The nanobody covers a surface of the DUF3006 domain-containing protein from Clostridium thermobutyricum that takes in several strands, one face of a helix and the tail beyond it.

Target sequence: MIEKNRDLYIMDRKEKDTFILENKYGKFIEVNSKFVFDNIKEGDVLAKINGRYYLDKAETENRRKIIENSVEGMWVDE

Starting nanobody: EVQLVESGGGLVQAGGSLRLSCAASGSISFHIITRWYRQAPGKQRELVASIIFPTKRVYVDSVKGRFTISRDNAENTLYLQMNSLKPEDTAVYYCWDQPGIGSSEPYWGQGTQVTVSS

Modelled complex:
């Protein structure tokens, strides 16, 4: 379930005290880790609420499913 | 805007190796999903390998065990290590990078030719 008006970001990586997030335009922004909450991993979707970034579990799972479907039938080397 | 430039292609004997590189400019990083595609003469473009940052890698069966996709964030570069090359691997190889949110179309490189002679 995707809400079109939610302010969503993708966690790309963490460098020291800075999270590198991808915004809705596909551009990367730097956010100080003090504004990022929850146990965030690469590829997780974050929602921005009042200047703070939180894990969006539903969107994270939805995006994970879309990605898995896009490589269905491929050999996985984990 | 983001531009992808492939390099490392060339002519190689069957059984040989090549390492393809894809440099991204206009962005500080590749996005979460990156891929290599290839297109042989007279055929449709096919997916060869994809990396889902940071660790998940997938491959088409025909290159399993021979090709390795990898990514170097410090150099902002995507690689395809191609070992035990076969004439069937002859193709133009393309780098591909997809923004994860919104409707942005993927970025494509211009391609690099790989020719494997028997």
């Amino acid at each position: 379930m995707i809400e079109k008006n939610r302010d969503l970001y993708i966690m790309d990586r963490k460098e020291k005290d800075t999270f590198i997030l991808e915004n809705k335009y596909g551009k990367f922004i730097e956010v100080n880790s003090k504004f990022v909450f929850d146990n965030i991993k690469e590829g997780d979707v974050l929602a921005k609420i009042n200047g703070r970034y939180y894990l969006d579990k539903a969107e994270t799972e939805n995006r994970r499913k879309i990605i898995e479907n896009s490589v269905e039938g491929m050999w996985v080397d984990e | 805007e983001v531009q992808l430039v492939e390099s490392g292609g060339g002519l190689v004997q069957a059984g040989g190796s090549l390492r393809l590189s894809c440099a991204a400019s206009g962005s500080i990083s590749f996005h979460i999903i990156t891929r290599w595609y290839r297109q042989a003469p007279g055929k449709q473009r096919e997916l060869v390998a994809s990396i889902i940052f940071p660790t998940k890698r997938v491959y088409v069966d025909s290159v399993k065990g021979r090709f390795t996709i990898s990514r170097d964030n410090a150099e902002n570069t995507l690689y395809l290590q191609m070992n035990s090359l076969k004439p069937e691997d002859t193709a133009v190889y393309y780098c591909w990078d997809q923004p994860g949110i919104g409707s942005s179309e993927p970025y494509w490189g211009q391609g690099t030719q790989v020719t494997v002679s028997s």

Numbering is sequential along each chain, with no antibody scheme applied. CDR1 and CDR3 lie over the target's strands around Ile10, Glu22 and Phe28, while CDR2 follows helical Ile67 and Val71 and pairs with the tail at Trp75 and Asp77. All structures and binding effects here are computed predictions, not measurements. Mutations are always in the nanobody, and each variant is compared with the template, the best design so far.

## Variant 1: S29T/F30N/I101F

Ser29 hydrogen-bonds to target Arg13, Phe30 grazes target Asp12 and Phe28, and Ile101 rests on target Leu8, Tyr9, Ile10 and Lys24. Predicted affinity falls sharply. No reliable pose emerges, so the cause cannot be traced to any one mutation.

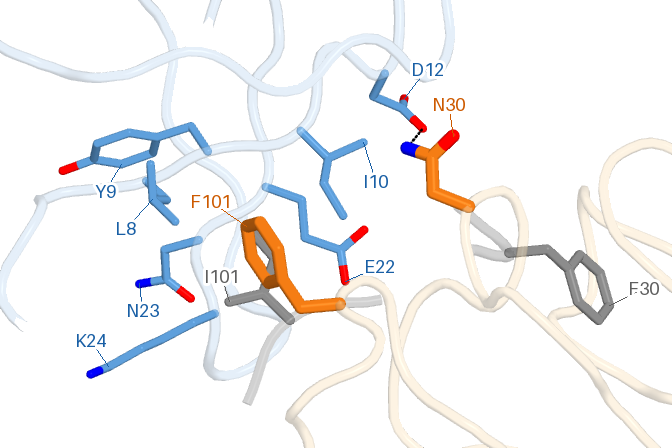
I101F and F30N near target Leu8, Ile10 and Asp12, with old side chains gray, new ones orange and target residues blue. Dashes in these pictures mark polar contacts in a single prediction; a bond that most other predictions lack is treated as absent in the text.

## Variant 2: R57L/Y59R/P99L

Arg57 and Tyr59 make backbone hydrogen bonds with target Asp77 and Trp75, Tyr59 also lies against both, and Pro99 brushes target Glu22 and Gly26. The variant is far inferior by the score and cannot be placed with confidence. Backbone pairing could in principle survive these substitutions, so lost tyrosine packing or a looser CDR3 may be responsible.

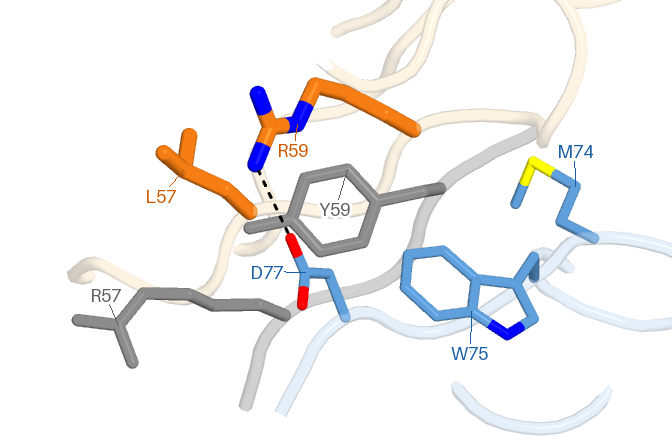
Y59R and R57L beside target Met74, Trp75 and Asp77.

## Variant 3: I32M/F53Q/P54T

Ile32 contacts target Ile10, while Phe53 and Pro54 both lean on target Glu42. Predicted affinity rises, and this becomes the template. Met32 reaches target Gly43, Gln53 only skims Glu42, and Thr54 has no lasting partner. Moving nonpolar groups off a carboxylate may help by leaving it hydrated, though the three effects cannot be separated.

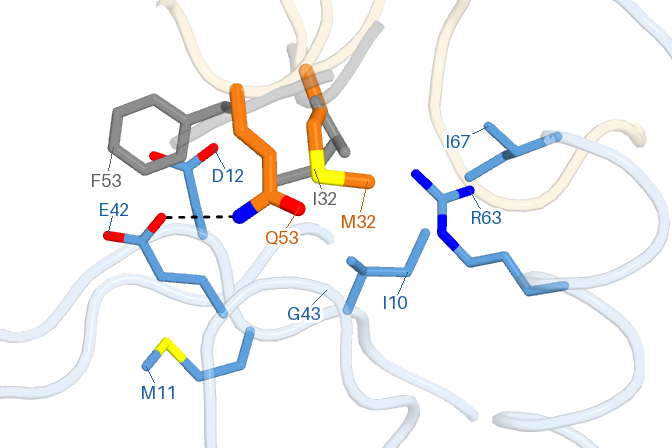
I32M and F53Q with target Ile10, Glu42 and Gly43.

## Variant 4: S50T/Q53G/V58A

Ser50 just reaches target Val71, Gln53 skims target Glu42, and Val58 sits on target Val71, Met74 and Val76. The variant is superior by the score, and all three mutations carry forward.

Thr50 now presses on Val71 and Met74, Ala58 keeps all of valine's partners, and Gly53 has no steady contact. Binder Ile33 gains target Ser70, and binder Arg35 switches its hydrogen bond to that serine's backbone. Adding a methyl at 50 while trimming 58 plausibly seats the hydrophobic patch more snugly.

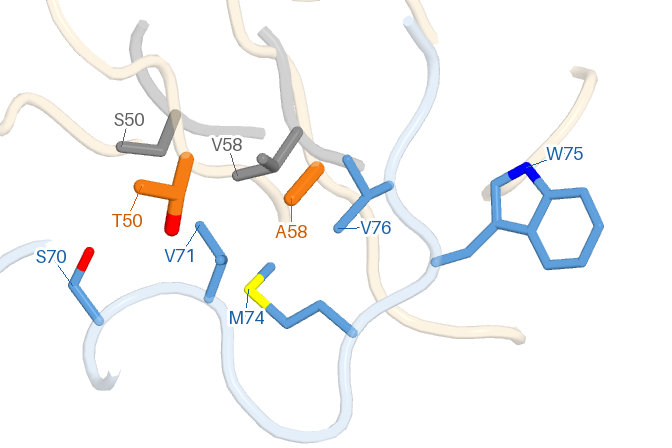
V58A and S50T against target Val71, Met74 and Val76.

## Variant 5: A58G/G102A/S104R

Ala58 covers target Val71, Met74 and Val76, Gly102 has no regular partner, and Ser104 hydrogen-bonds to the backbone of target Lys24. Predicted affinity drops steeply. The pose shifts: Gly58 hardly meets target Met74 and Trp75, binder Thr50 loses Met74, and Ala102 and Arg104 merely graze target Lys24 and Tyr25. The missing methyl and the lost hydrogen bond are both plausible causes.

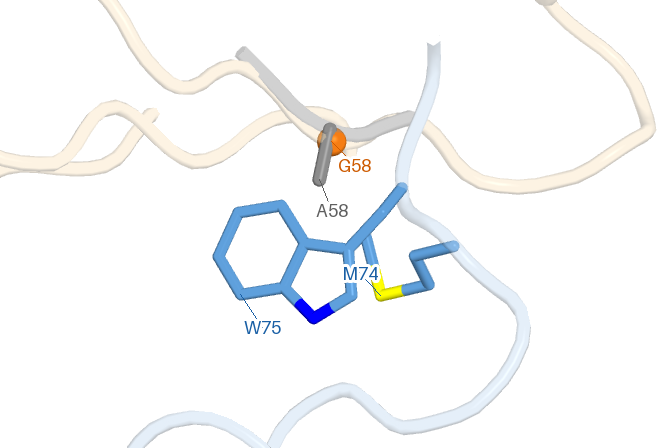
A58G near target Met74 and Trp75, with the old binder laid onto the new pose.

## Variant 6: S29F/T50D/A58I

Ser29 lightly touches target Arg13 and Phe28, while Thr50 and Ala58 share target Val71 and Met74. By the score this variant is much inferior. It has no dependable pose. A charge and a larger branched side chain may together overload the hydrophobic patch, although Phe29 could also contribute.

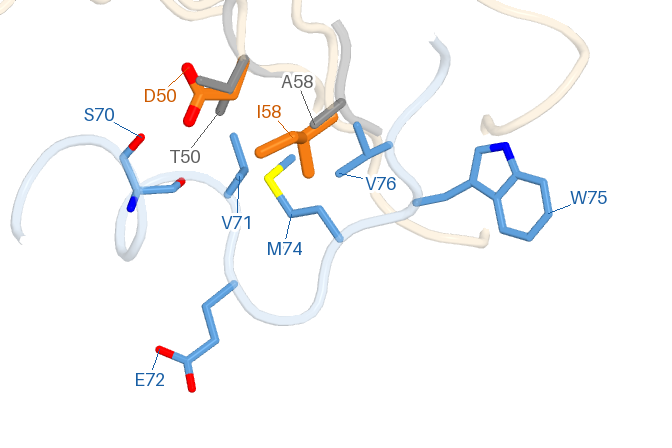
A58I and T50D by target Val71, Met74 and Val76, with the variant laid onto the template's pose.

## Variant 7: H31T/I33P/S104D

His31 lies on target Glu22 and Phe28 and hydrogen-bonds to the Gly26 backbone. Ile33 contacts target Ile67 and Ser70, and Ser104 bonds to target Lys24. A large fall in predicted affinity follows.

In a shifted pose, Thr31 hydrogen-bonds to target Glu22 and Arg63, Pro33 adds target Ile66, and Asp104 loses touch. Binder Thr50 leaves target Val71 and Met74, suggesting that the new CDR1 bonds come at the expense of hydrophobic packing.

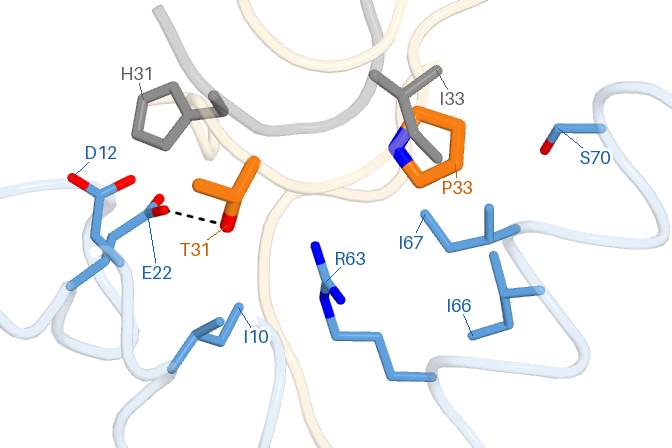
H31T and I33P with target Glu22, Arg63, Ile66 and Ile67.

## Variant 8: I28L/T50K/G102P

Ile28 and Gly102 have no persistent contacts in the template, whereas Thr50 rests on target Val71 and Met74. The result is far inferior by the score, with no trustworthy pose. A long, charged lysine probably suits that nonpolar spot poorly, and proline may also distort CDR3.

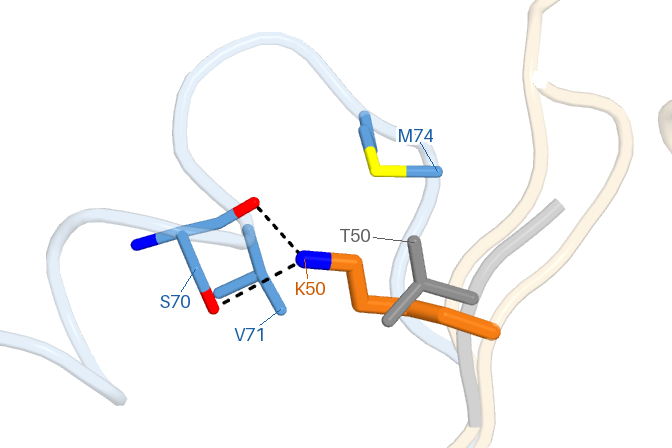
T50K beside target Ser70, Val71 and Met74.

## Variant 9: A58Q/I101P/Y107T

Ala58 and Ile101 occupy separate hydrophobic patches, around target Val71 and Ile10 respectively, and Tyr107 brushes target Tyr25. Predicted affinity falls a long way. The complex is too uncertain to read, but a polar amide at 58 and a backbone-constraining proline at 101 could disturb both patches at once.

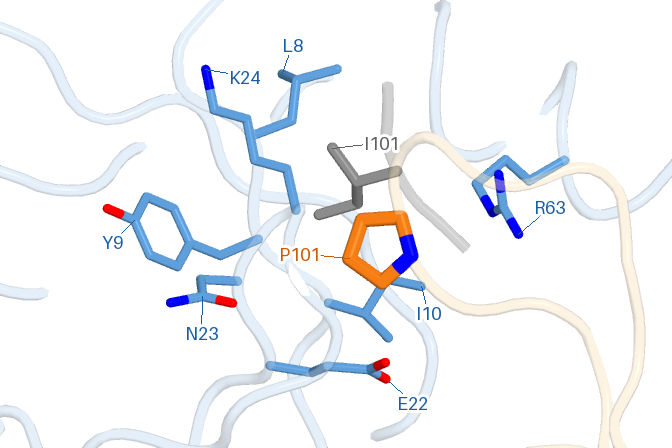
I101P near target Leu8, Tyr9, Ile10 and Lys24.

## Variant 10: H31Y/K56Q/R57W

His31 meets target Glu22, Gly26 and Phe28, Lys56 lies along target Val76, and Arg57 pairs with the backbone of target Asp77. The score marks this variant as greatly inferior. No clear pose is found. Tyrosine may be too long to reproduce the histidine's hydrogen bond, though that is untested on its own.

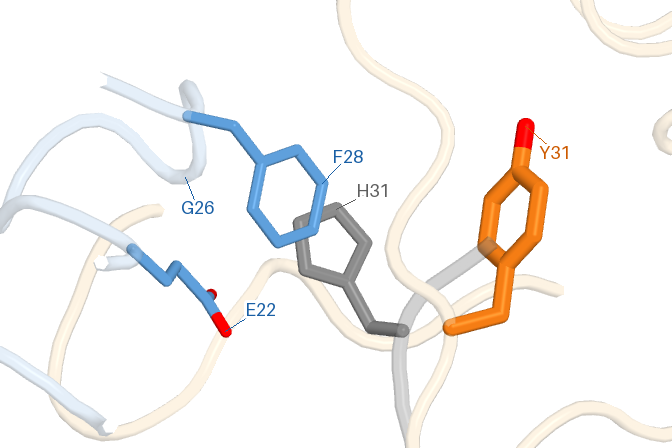
H31Y by target Glu22, Gly26 and Phe28, with the variant laid onto the template's pose.

## Variant 11: I52T/G100R/I101Y

Ile52 packs against target Ile67 and Val71, Gly100 bonds through its backbone to target Glu22 and Arg63, and Ile101 covers target Leu8 to Ile10. Predicted affinity falls.

Thr52 keeps only slight contact with Ile67. Arg100 loses the Arg63 bond and spreads over target Ile10, Glu22, Asn23 and Lys24, while Tyr101 moves to target Ile66 and Ser70. The arginine appears to take over part of isoleucine's site, probably a poor trade on a partly nonpolar surface.

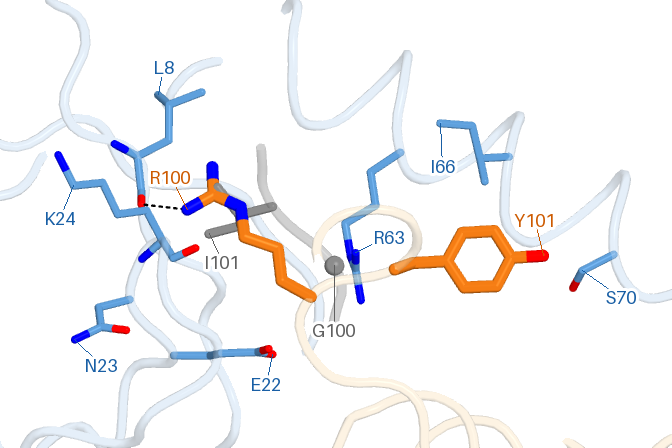
G100R and I101Y among target Glu22, Lys24, Ile66 and Ser70.

## Variant 12: I52R/A58D/Y59G

Ile52 contacts target Ile67 and Val71, Ala58 sits on target Val71, Met74 and Val76, and Tyr59 pairs with target Trp75. This variant is inferior by a wide margin in the score and lacks a credible pose. Two charges facing nonpolar residues, plus a flexible glycine in the pairing strand, likely undermine CDR2's hold.

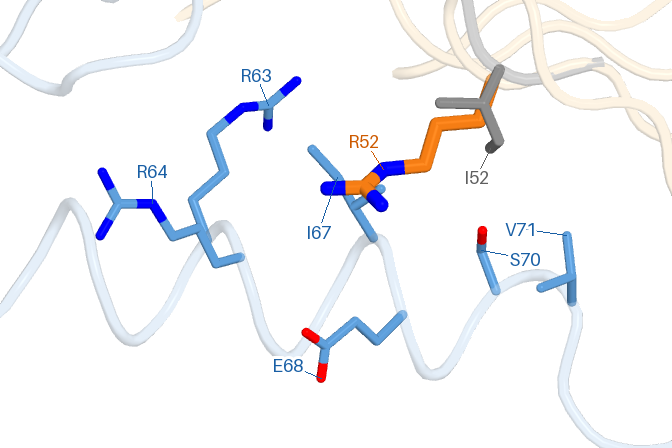
I52R near target Ile67 and Val71, with the variant laid onto the template's pose.

## Variant 13: S29T/R35K/T50D

Ser29 grazes target Arg13 and Phe28, Arg35 hydrogen-bonds to the backbone of target Ser70, and Thr50 touches target Val71 and Met74. Predicted affinity declines.

Thr29 settles on Phe28, but Lys35 scarcely reaches Ser70. Asp50 bonds to that serine and keeps both hydrophobic neighbors, so aspartate here need not destroy the pose, as variant 6 might suggest. Partly burying its charge and losing the arginine's bond may outweigh the gains.

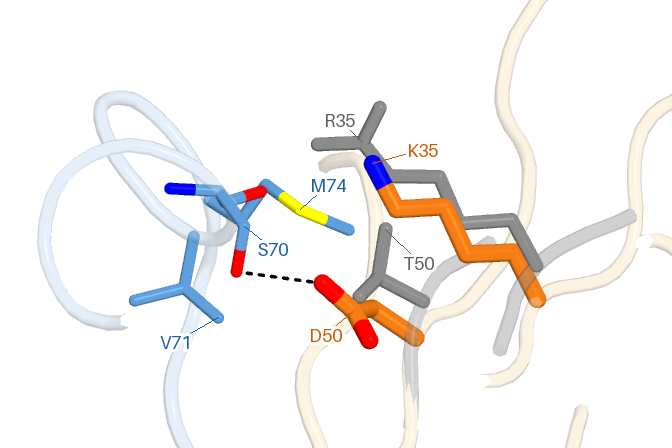
T50D and R35K with target Ser70, Val71 and Met74.

## Variant 14: T50G/R57N/P99L

Thr50 rests on target Val71 and Met74, Arg57 pairs with target Asp77, and Pro99 lies against target Gly26. Predicted affinity is far lower, and the binder has no well-defined placement. Glycine would remove the packing at 50. Positions 57 and 99 also change together in variant 2, with the same outcome, so either may matter too.

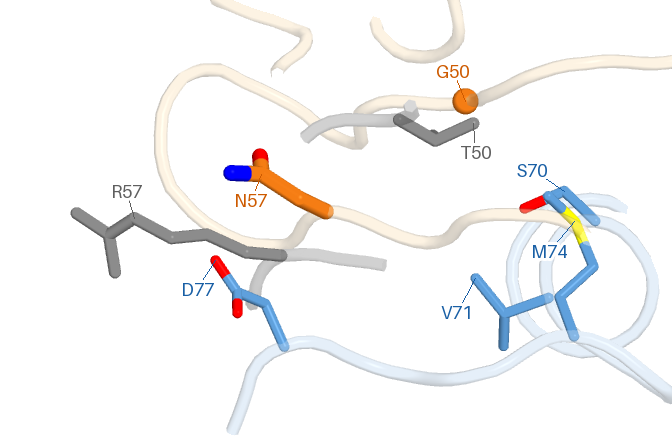
R57N and T50G near target Val71, Met74 and Asp77.

## Variant 15: M32Y/T50S/Q98R

In this template Met32 contacts target Ile67, Thr50 contacts target Val71 and Met74, and Gln98 has no steady partner. The variant is inferior by the score.

Tyr32 adds target Glu42 and Gly43, binder Lys56 gains a salt bridge to target Glu78, and Arg98 stays unengaged. However, Ser50 only brushes Met74 and binder Ile52 loses Val71, which fits the idea that threonine's methyl helps seat the helix.

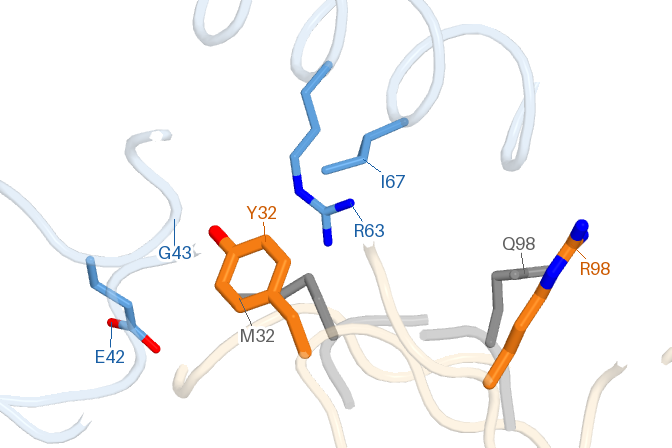
M32Y and Q98R with target Glu42, Gly43 and Ile67.

## Variant 16: M32F/G100L/I101Y

Met32 lies on target Ile67, Gly100 bonds to target Glu22 and Arg63, and Ile101 covers target Leu8, Tyr9, Ile10 and Lys24. Predicted affinity goes down.

Phe32 adds target Glu42 and Gly43, Leu100 keeps both backbone bonds and touches Ile10, and Tyr101 trades Tyr9 for target Glu22 and Asn23. These contacts do not explain the fall, though bulky side chains may strain the loops.

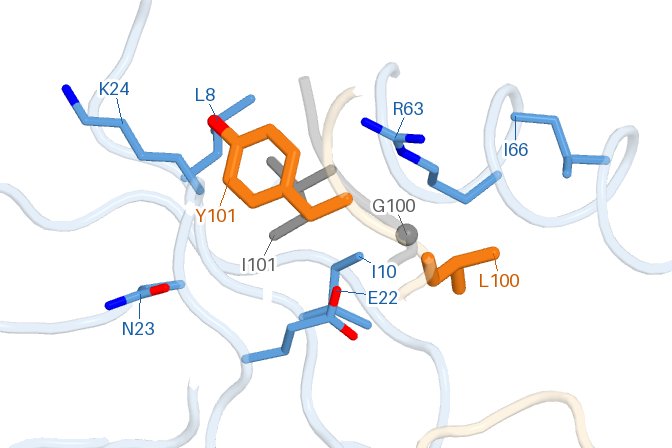
I101Y and G100L beside target Leu8, Ile10, Glu22 and Lys24.

## Variant 17: I33T/T50V/I52V

All three face the target helix: Ile33 at Ile67 and Ser70, Thr50 at Val71 and the adjoining Met74, and Ile52 at Ile67 and Val71. By the score, the variant is inferior.

Thr33 only skims target Arg63 and Ile67, Val50 keeps just Val71, and Val52 just Ile67. Shortening both isoleucines probably loosens the fit, and a new salt bridge from binder Arg71 to target Asp12 does not compensate.

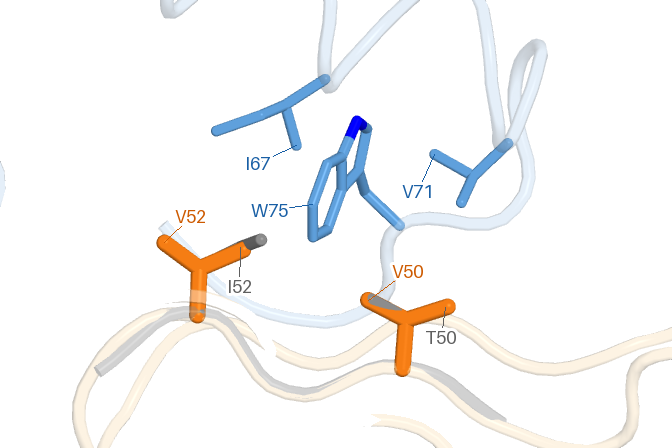
T50V and I52V near target Ile67 and Val71, with the old binder laid onto the new pose.

## Variant 18: S27N/K56I/I101L

Ser27 has no stable contact, Lys56 lies along target Val76, and Ile101 rests on target Leu8, Tyr9, Ile10 and Lys24. Predicted affinity rises, making this the template.

Leu101 retains all those partners and adds target Asn23, while Asn27 stays free and Ile56 only grazes Val76. Leucine's branching, farther from the backbone, may fit the site better, but its effect is not isolated.

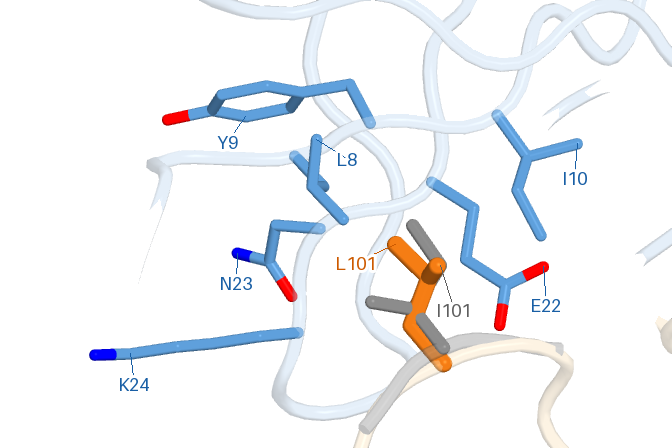
I101L against target Leu8, Tyr9, Ile10, Asn23 and Lys24.

## What this target wants

Variant 18 is the best design overall, carrying S27N/I32M/S50T/F53G/P54T/K56I/V58A/I101L. It is far superior to the start by the score, and its predicted interface is moderately confident.

Final nanobody: EVQLVESGGGLVQAGGSLRLSCAASGNISFHMITRWYRQAPGKQRELVATIIGTTIRAYVDSVKGRFTISRDNAENTLYLQMNSLKPEDTAVYYCWDQPGLGSSEPYWGQGTQVTVSS

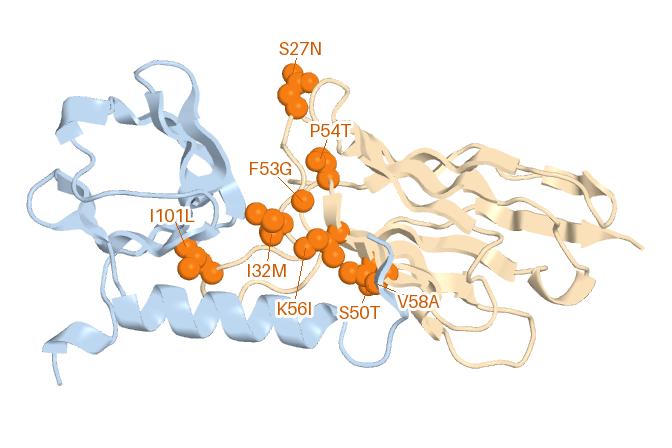
The whole final complex, with the target pale blue, the binder pale orange and side chains that differ from the start as orange spheres.

The predictions favor closely fitted, uncharged side chains on two hydrophobic patches. Along the target's helix and tail, binder Ile33 and Ile52 cover Ile67, while Thr50 and Ala58 fit against Val71 and Met74, the latter also met by framework Leu47. On the strands, an aliphatic residue at binder position 101, leucine in the best design, covers target Leu8 to Ile10.

Hydrogen bonds frame these patches. The favored designs keep binder His31 bonded to target Gly26, Arg35 to target Ser70, and Gly100 to target Glu22 and Arg63, with binder Arg57 and Tyr59 paired along the target's tail. Binder positions 53 and 54 appear not to need contact with target Glu42.

The predictions disfavor variants with charges at binder positions 50, 52 or 58, glycine at 50 or 58, aromatics at 32 or 101, or bulk at 100. Because mutations always come in groups, these preferences are inferences, but added contacts repeatedly fail to raise predicted affinity when packing on the helix loosens.